Student: The target is protein-ribulosamine 3-kinase from Pentapetalae: MSKDPVREWILSEGKASKITKISPVGGGCINFANRYDTDAGSFFVKTNRSIGPSMFEAEALGLGAMYETETIRVPKPYKVGPLPTGGSFIIMEFIEFGGSRGDQF

The starting nanobody, numbered sequentially, is: QVQLQESGGGSVQPGGSLTLSCAASGYTFSILAVGWFRQAPGKENEGVAAIVISDGRTTYADSVKGRFTISRDNAKDTVYLRMNSLKPEDTAIYYCASLAYDDSIRHPSLYWGQGTQVTVSS

A model of the two together, with the target as the first chain:
């Protein structure tokens, strides 16, 4: 199992050559969420140290189903997997609401 | 932090009807969309219906079109799935899921209910 499967996925299937910045997102109960900025765009990554991948697999299926409806701007899910230290991760499209008129709800 | 509670499941004969409810509570995050999903024994989770909260647009899986209706009470944080002409193949655990914007992480996330069983058998 890779020591950093998120980085490996981003630099391979994510089509990035370089991760330029990793930033924690927010300041509350979201210590397990990070924004990865790359030369191929930004990714939103959630991790949880206690829960195996089934919770994020369900999230990915739900996001994917809603994405396919084309009814609202939904972050596209890219990858779910286990962490080597225990727990799991989900990688998805980074979407920022409230900063521009790019997306409406 | 969004809390979702499904209700309305149960057993019914083929051709019968049930209405499921999904009540949201717990805090003031903006709910963007609500969907109903189901998982039958031995099958993958599948989308059933969804409603966009801001304008009421809906979508349905082909297998339920014309039989199921998703709706929202505009004055309440409750979404309904009215299921008519139920068939044995509709037997599943039904889950509601909410796409909600959490301002503290500045990113939408999906939140799931606990599920309610629907059984259609003769």
């Amino acid at each position: 199992m890779s020591k950093d499967p998120v980085r490996e996925w981003i630099l391979s299937e994510g089509k990035a050559s370089k991760i330029t910045k990793i930033s924690p997102v927010g300041g509350g109960c979201i210590n397990f969420a990070n924004r990865y900025d790359t030369d191929a765009g930004s990714f939103f990554v959630k991790t949880n140290r206690s829960i195996g991948p089934s919770m994020f697999e369900a999230e990915a299926l739900g996001l994917g189903a809603m994405y396919e409806t084309e009814t609202i701007r939904v972050p596209k899910p890219y990858k779910v997997g286990p962490l080597p230290t225990g727990g799991s991760f989900i990688i998805m499209e980074f979407i920022e609401f409230g900063g521009s008129r790019g997306d409406q709800f | 932090q969004v809390q979702l509670q499904e209700s309305g499941g149960g057993s019914v004969q083929p051709g019968g009807s049930l209405t499921l409810s999904c009540a949201a509570s717990g805090y003031t995050f903006s709910i963007l969309a609500v969907g109903w999903f189901r998982q039958a024994p031995g099958k993958e989770n599948e989308g059933v219906a969804a409603i966009v909260i801001s304008d009421g647009r809906t979508t349905y899986a082909d297998s339920v079109k014309g039989r199921f209706t998703i709706s929202r009470d505009n004055a309440k944080d409750t979404v309904y799935l009215r299921m008519n002409s139920l068939k044995p193949e509709d037997t599943a655990i039904y889950y509601c899921a909410s796409l909600a914007y959490d301002d503290s992480i500045r990113h939408p996330s999906l939140y799931w209910g606990q599920g309610t069983q629907v059984t259609v058998s003769s």

Tutor: All structures and binding effects here are model predictions, and experiments might show otherwise.

Student: The first trial is H107V/P108V, in CDR3. His107 packs against the target's Phe44, Pro75, Met92, Phe94 and Ile95 and hydrogen-bonds to the backbone of Glu93 and Ile95. Pro108 also touches Pro75. Improvement or regression?

Tutor: A predicted regression, with no reliable placement on the target. Valine's side chain cannot hydrogen-bond, and losing proline may relax the loop, but either edit could be responsible.

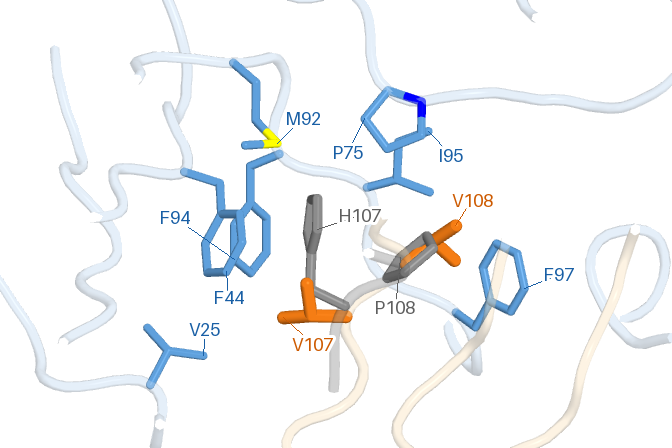
H107V/P108V near the target's Phe44, Pro75 and Phe94, with old side chains gray, new ones orange and target residues blue. Each close-up shows one of several predicted models, with close polar atoms joined by dashes; the text follows the consensus of the predictions, so the two can differ.

Student: Does binding survive P108R alone, replacing that ring against the target's Pro75?

Tutor: No, it is predicted to weaken, and the pose becomes uncertain. A long, charged side chain probably suits this nonpolar patch poorly.

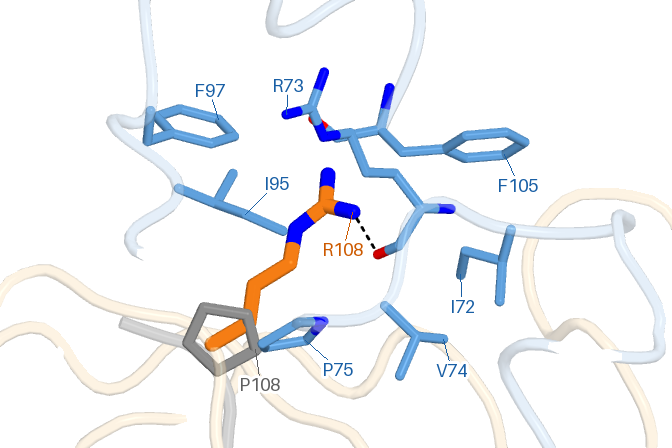
P108R near the target's Pro75, Ile95 and Phe97.

Student: CDR3's Leu110 lies against the target's helix at Glu59, Gly62, Leu63 and Met66. Which way does L110P shift affinity?

Tutor: Downward, the model suggests, with no convincing complex. Proline lacks leucine's reach and may distort the backbone.

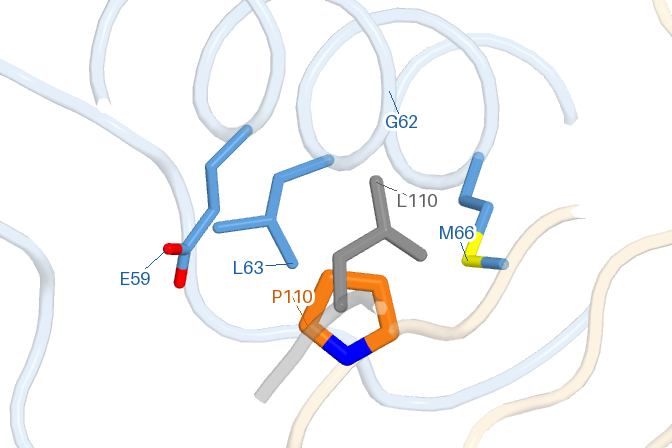
L110P beside the target's Glu59, Gly62, Leu63 and Met66.

Student: Next is G35A/L99F. CDR1's Gly35 grazes the target's Met66, while CDR3's Leu99 brushes Leu63, Met66 and Ile72 through Val74. Does this variant or the best design so far bind more tightly?

Tutor: They look equivalent in the model, so neither edit is kept. Phe99 packs against the target's Leu63, Met66, Ile72, Val74 and Pro75, but Ala35 makes no lasting contact and His107 loses its packing on Ile95. Gains and losses may cancel.

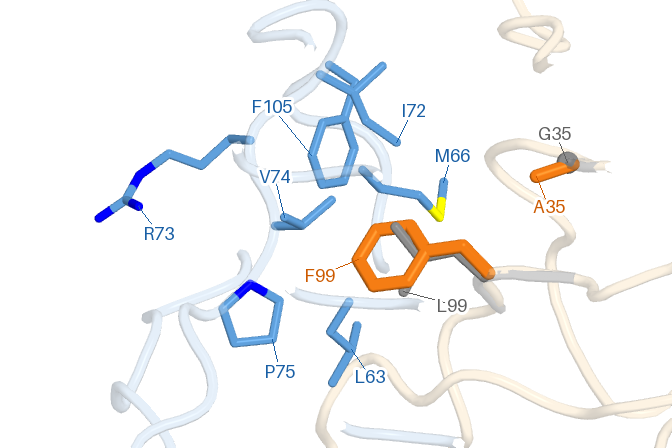
G35A/L99F near the target's Leu63, Met66 and Val74.

Student: CDR1's Ala33 skims the target's Met66 and Ile72, and CDR3's Arg106 hydrogen-bonds to Phe97's backbone. Is binding worse or better with A33V/R106S?

Tutor: Predicted to be worse, without a dependable pose. Serine may fall short of that backbone, or valine may crowd its surroundings.

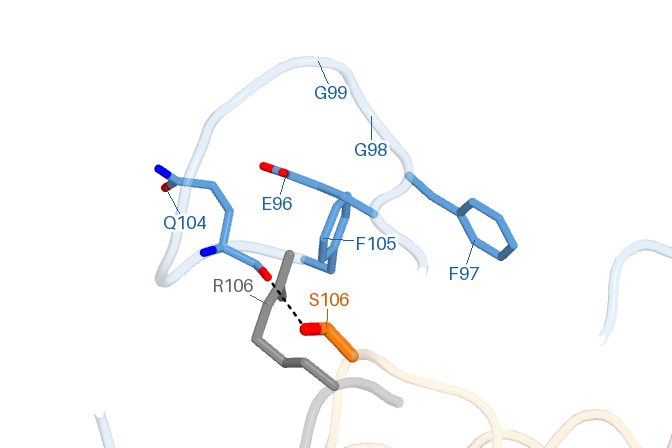
R106S near the target's Phe97 and Phe105.

Student: CDR3's Ser104 lightly touches the target's Val25, Gly26 and Gly27, and Leu110 rests on the helix. Does S104W/L110H tighten or loosen the complex?

Tutor: It loosens the modelled complex, leaving its arrangement unclear. Tryptophan's bulk or histidine's polarity could be the cause.

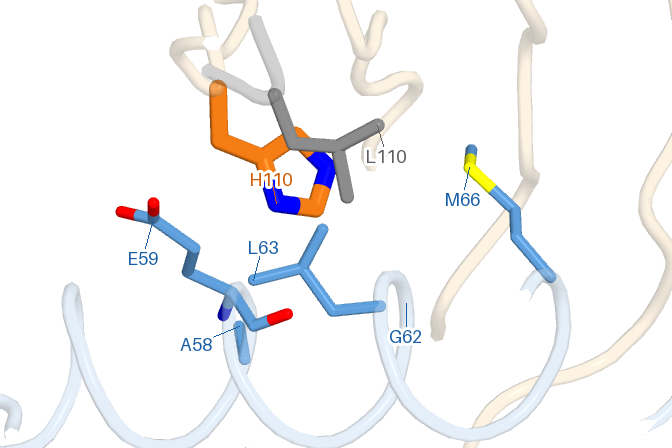
L110H beside the target's Glu59, Leu63 and Met66.

Student: CDR1's Leu32 packs against the target's Phe97 and Phe105. CDR3's Tyr101 packs against Phe97 and hydrogen-bonds to its backbone. Is L32V/Y101V a step forward or back?

Tutor: Neither; predicted binding is on par, and the starting design stays. Both valines touch Phe97, and Val32 trades Phe105 for Ile72. The hydrogen bond disappears, suggesting that nonpolar contact may suffice here.

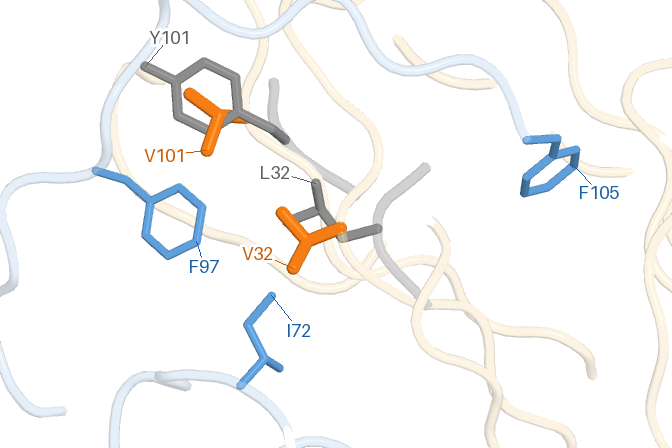
L32V/Y101V near the target's Ile72, Phe97 and Phe105.

Student: CDR2's Ala50 has no consistent target contact. Does binding hold up under A50P?

Tutor: Yes, and it is predicted to improve greatly, making this the best design so far. Pro50 packs against the target's Thr69 and Thr71. Elsewhere, the binder's Thr59 gains a hydrogen bond to Thr71, Leu99 packs against Met66, and Trp112 against Leu61. The ring probably fills a gap where the target's helix ends, and may steady CDR2.

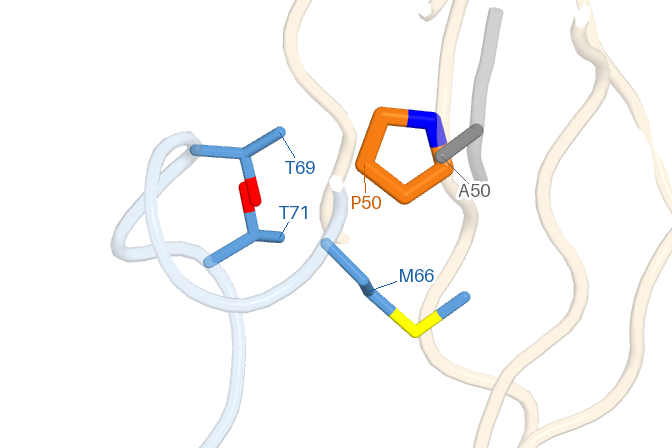
A50P near the target's Met66, Thr69 and Thr71.

Student: With Pro50 in place, where does L32N/G35F send affinity? Leu32 sits against the target's Phe97 and Phe105, and Gly35 grazes Met66.

Tutor: Downward, by prediction. Phe35 packs against Met66, but Asn32 only brushes the target's Ile72, Gly102 and Asp103. The binder also loses Leu99's contact with Met66 and the hydrogen bonds from Thr59 and Ser109. Asparagine may be too polar for the aromatic patch, or Phe35 may displace its neighbors.

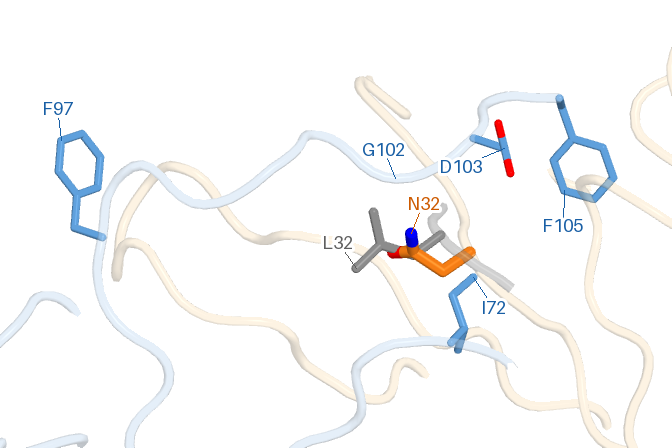
L32N near the target's Ile72, Phe97 and Phe105.

Student: The binder's Ser104 skims the target's Val25 through Gly27, and Arg106 now only grazes Val25. Which binds more tightly, S104Q/R106S or the best design so far?

Tutor: The best design so far, by a wide predicted margin; the variant has no trustworthy pose. Such light contacts don't explain this, though these residues may shape CDR3.

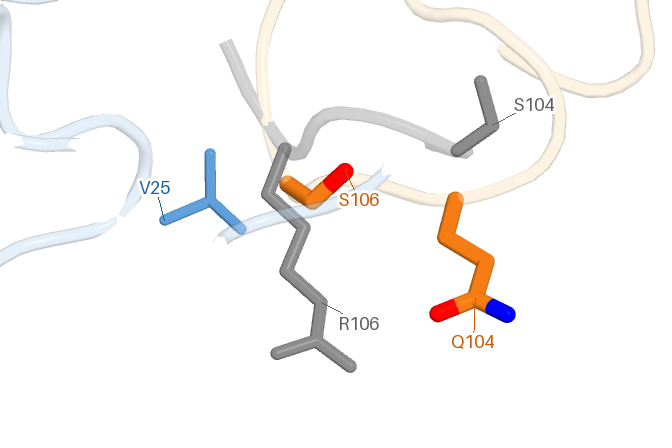
S104Q/R106S laid onto the earlier design's pose, near the target's Val25.

Student: CDR1's Phe29 makes no sustained contact with the target. Is binding better or worse with F29V?

Tutor: Far worse in the prediction. Val29 makes none either, yet the binder's Asn45 loses the target's Leu61, Val52 loses Ile72, and Thr59 loses its bond to Thr71. The effect appears indirect, perhaps through CDR1's shape.

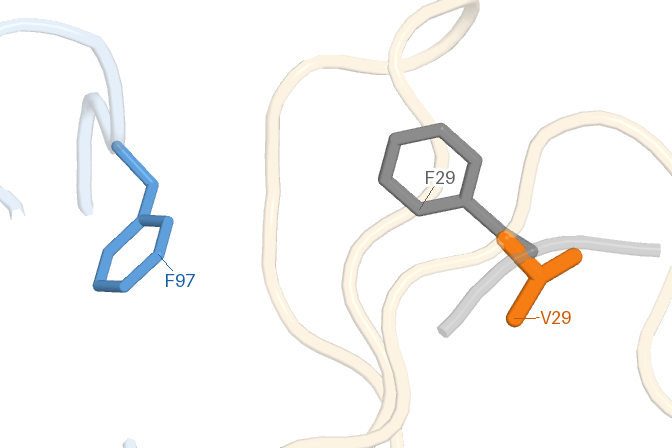
F29V with the target's Phe97.

Student: The binder's Leu110 now packs against the target's Glu59, Gly62 and Leu63, and its backbone hydrogen-bonds to Glu59. Does L110G tighten or loosen things?

Tutor: It loosens the computed complex. Gly110 keeps the backbone bond but loses the packing. The binder's Phe37 shifts from Gly62 to Met66, Leu99 loses Met66, and Trp112 loses a hydrogen bond to Ala58's backbone. Leucine probably helps seat this version of the binder on the helix.

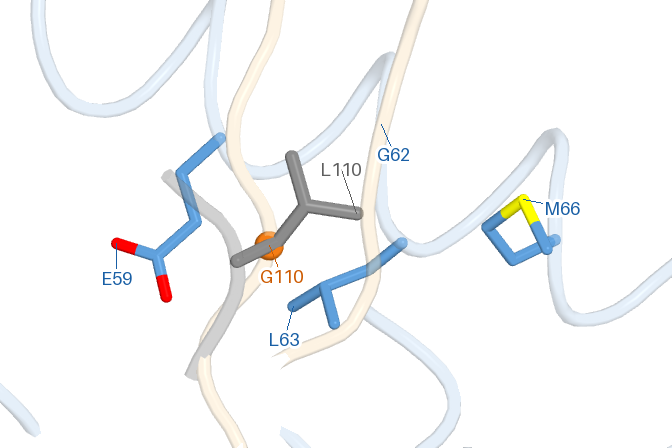
L110G beside the target's Glu59, Gly62 and Leu63.

Student: Y101M/L110V changes the binder's contacts with the target's Phe97 and with that helix, respectively. Improvement or regression?

Tutor: A large predicted regression, with no settled pose. Valine branches near the backbone and may fit the helix poorly, but methionine's share is unknown.

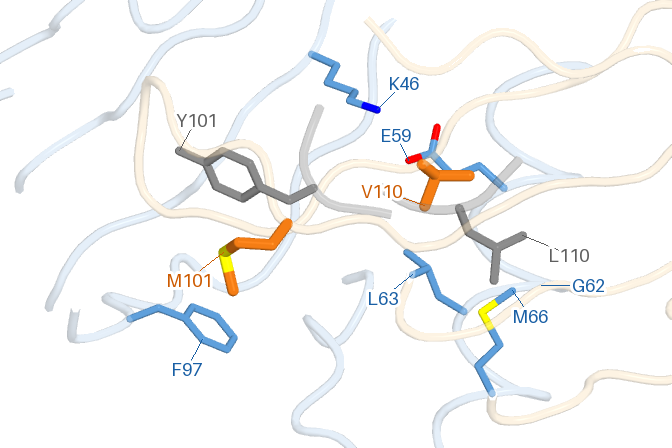
Y101M/L110V near the target's Glu59, Leu63 and Phe97.

Student: CDR3's Ile105 packs against the target's strand residues Ala33 and Phe44, and Leu110 still meets Glu59, Gly62 and Leu63. Does binding survive I105T/L110G?

Tutor: Yes, and it is predicted to improve, so both edits are kept. Thr105 retains both contacts, and Gly110 the backbone bond. The binder's Phe37 trades Gly62 for Met66 and Thr69, and Ala97 reaches Met66, although Asn45 and Thr59 lose contacts. Since L110G alone did worse, I105T seems to make the difference, at least alongside glycine. Its smaller, more polar side chain may let the loop settle differently.

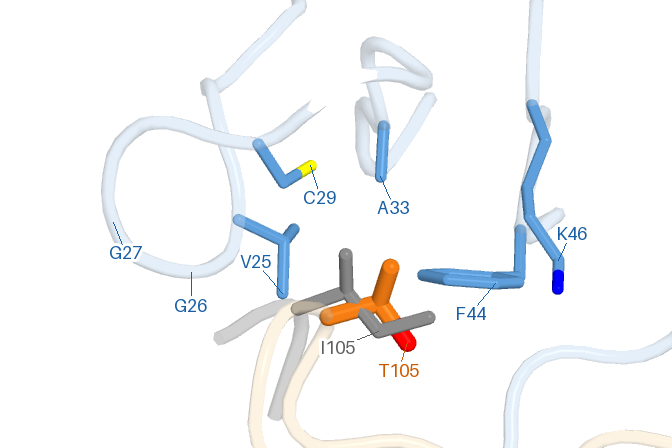
I105T near the target's Ala33, Phe44 and Lys46.

Student: The binder's Phe29 still has no stable target contact, and CDR2's Thr59 now just brushes the target's Thr71. Which way does F29G/T59R move affinity?

Tutor: Upward in the model, giving a new best design so far. Arg59 hydrogen-bonds to the backbone of the target's Thr69, while Gly29 makes no steady contact. The binder's Ser109 takes over from Gly110 in bonding to Glu59, and Ala97 loses Met66. Arginine's reach plausibly helps, but neither edit is tested alone.

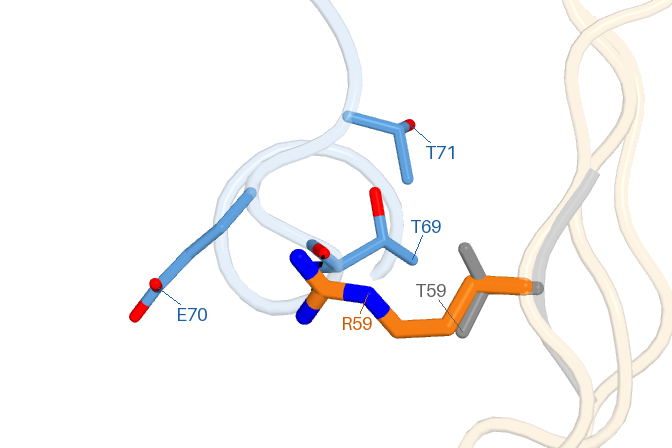
T59R near the target's Thr69, Glu70 and Thr71.

Student: CDR3's Ser109 hydrogen-bonds to the target's Lys46 and Glu59. Does S109R or the best design so far bind more tightly?

Tutor: The best design so far, the model predicts. Arg109 packs against Glu59 and forms a salt bridge with it, but brings positive charge close to Lys46. Repulsion may outweigh the gain.

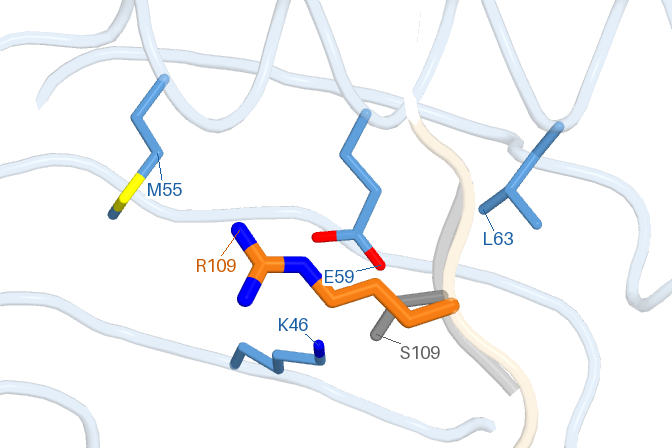
S109R near the target's Lys46 and Glu59.

Student: Which design comes out best overall?

Tutor: The one carrying F29G/A50P/T59R/I105T/L110G, with a confidently modelled interface and far better predicted binding than the start: QVQLQESGGGSVQPGGSLTLSCAASGYTGSILAVGWFRQAPGKENEGVAPIVISDGRTRYADSVKGRFTISRDNAKDTVYLRMNSLKPEDTAIYYCASLAYDDSTRHPSGYWGQGTQVTVSS

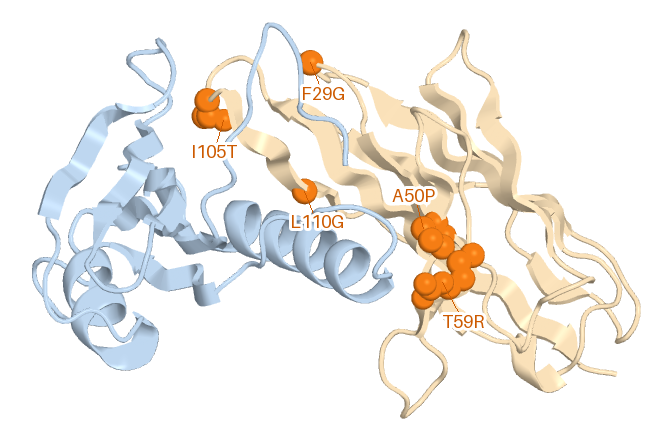
The final complex, with the target pale blue, the binder pale orange and side chains that differ from the start as orange spheres.

Student: So what does this target want from a binder?

Tutor: The predictions favor nonpolar cover for its helix, from the binder's Phe37 and Trp112. Around the target's Thr69 and Thr71, they favor a compact Pro50, with Arg57 and Arg59 long enough to hydrogen-bond to the backbone.

The target's patch around Phe44, Pro75 and Phe94 suits His107, which both packs and hydrogen-bonds, flanked by Pro108 and a small Thr105. Its Phe97 and Phe105 suit hydrophobic partners at binder positions 101 and 32. Its Lys46 pairs with the binder's Asp102 and, together with Glu59, suits a small, neutral Ser109.

The predictions argue against arginine at binder positions 108 and 109, valine at 29, and proline at 110, where glycine succeeds only alongside Thr105. Both variants carrying R106S also fare worse, though each includes another edit.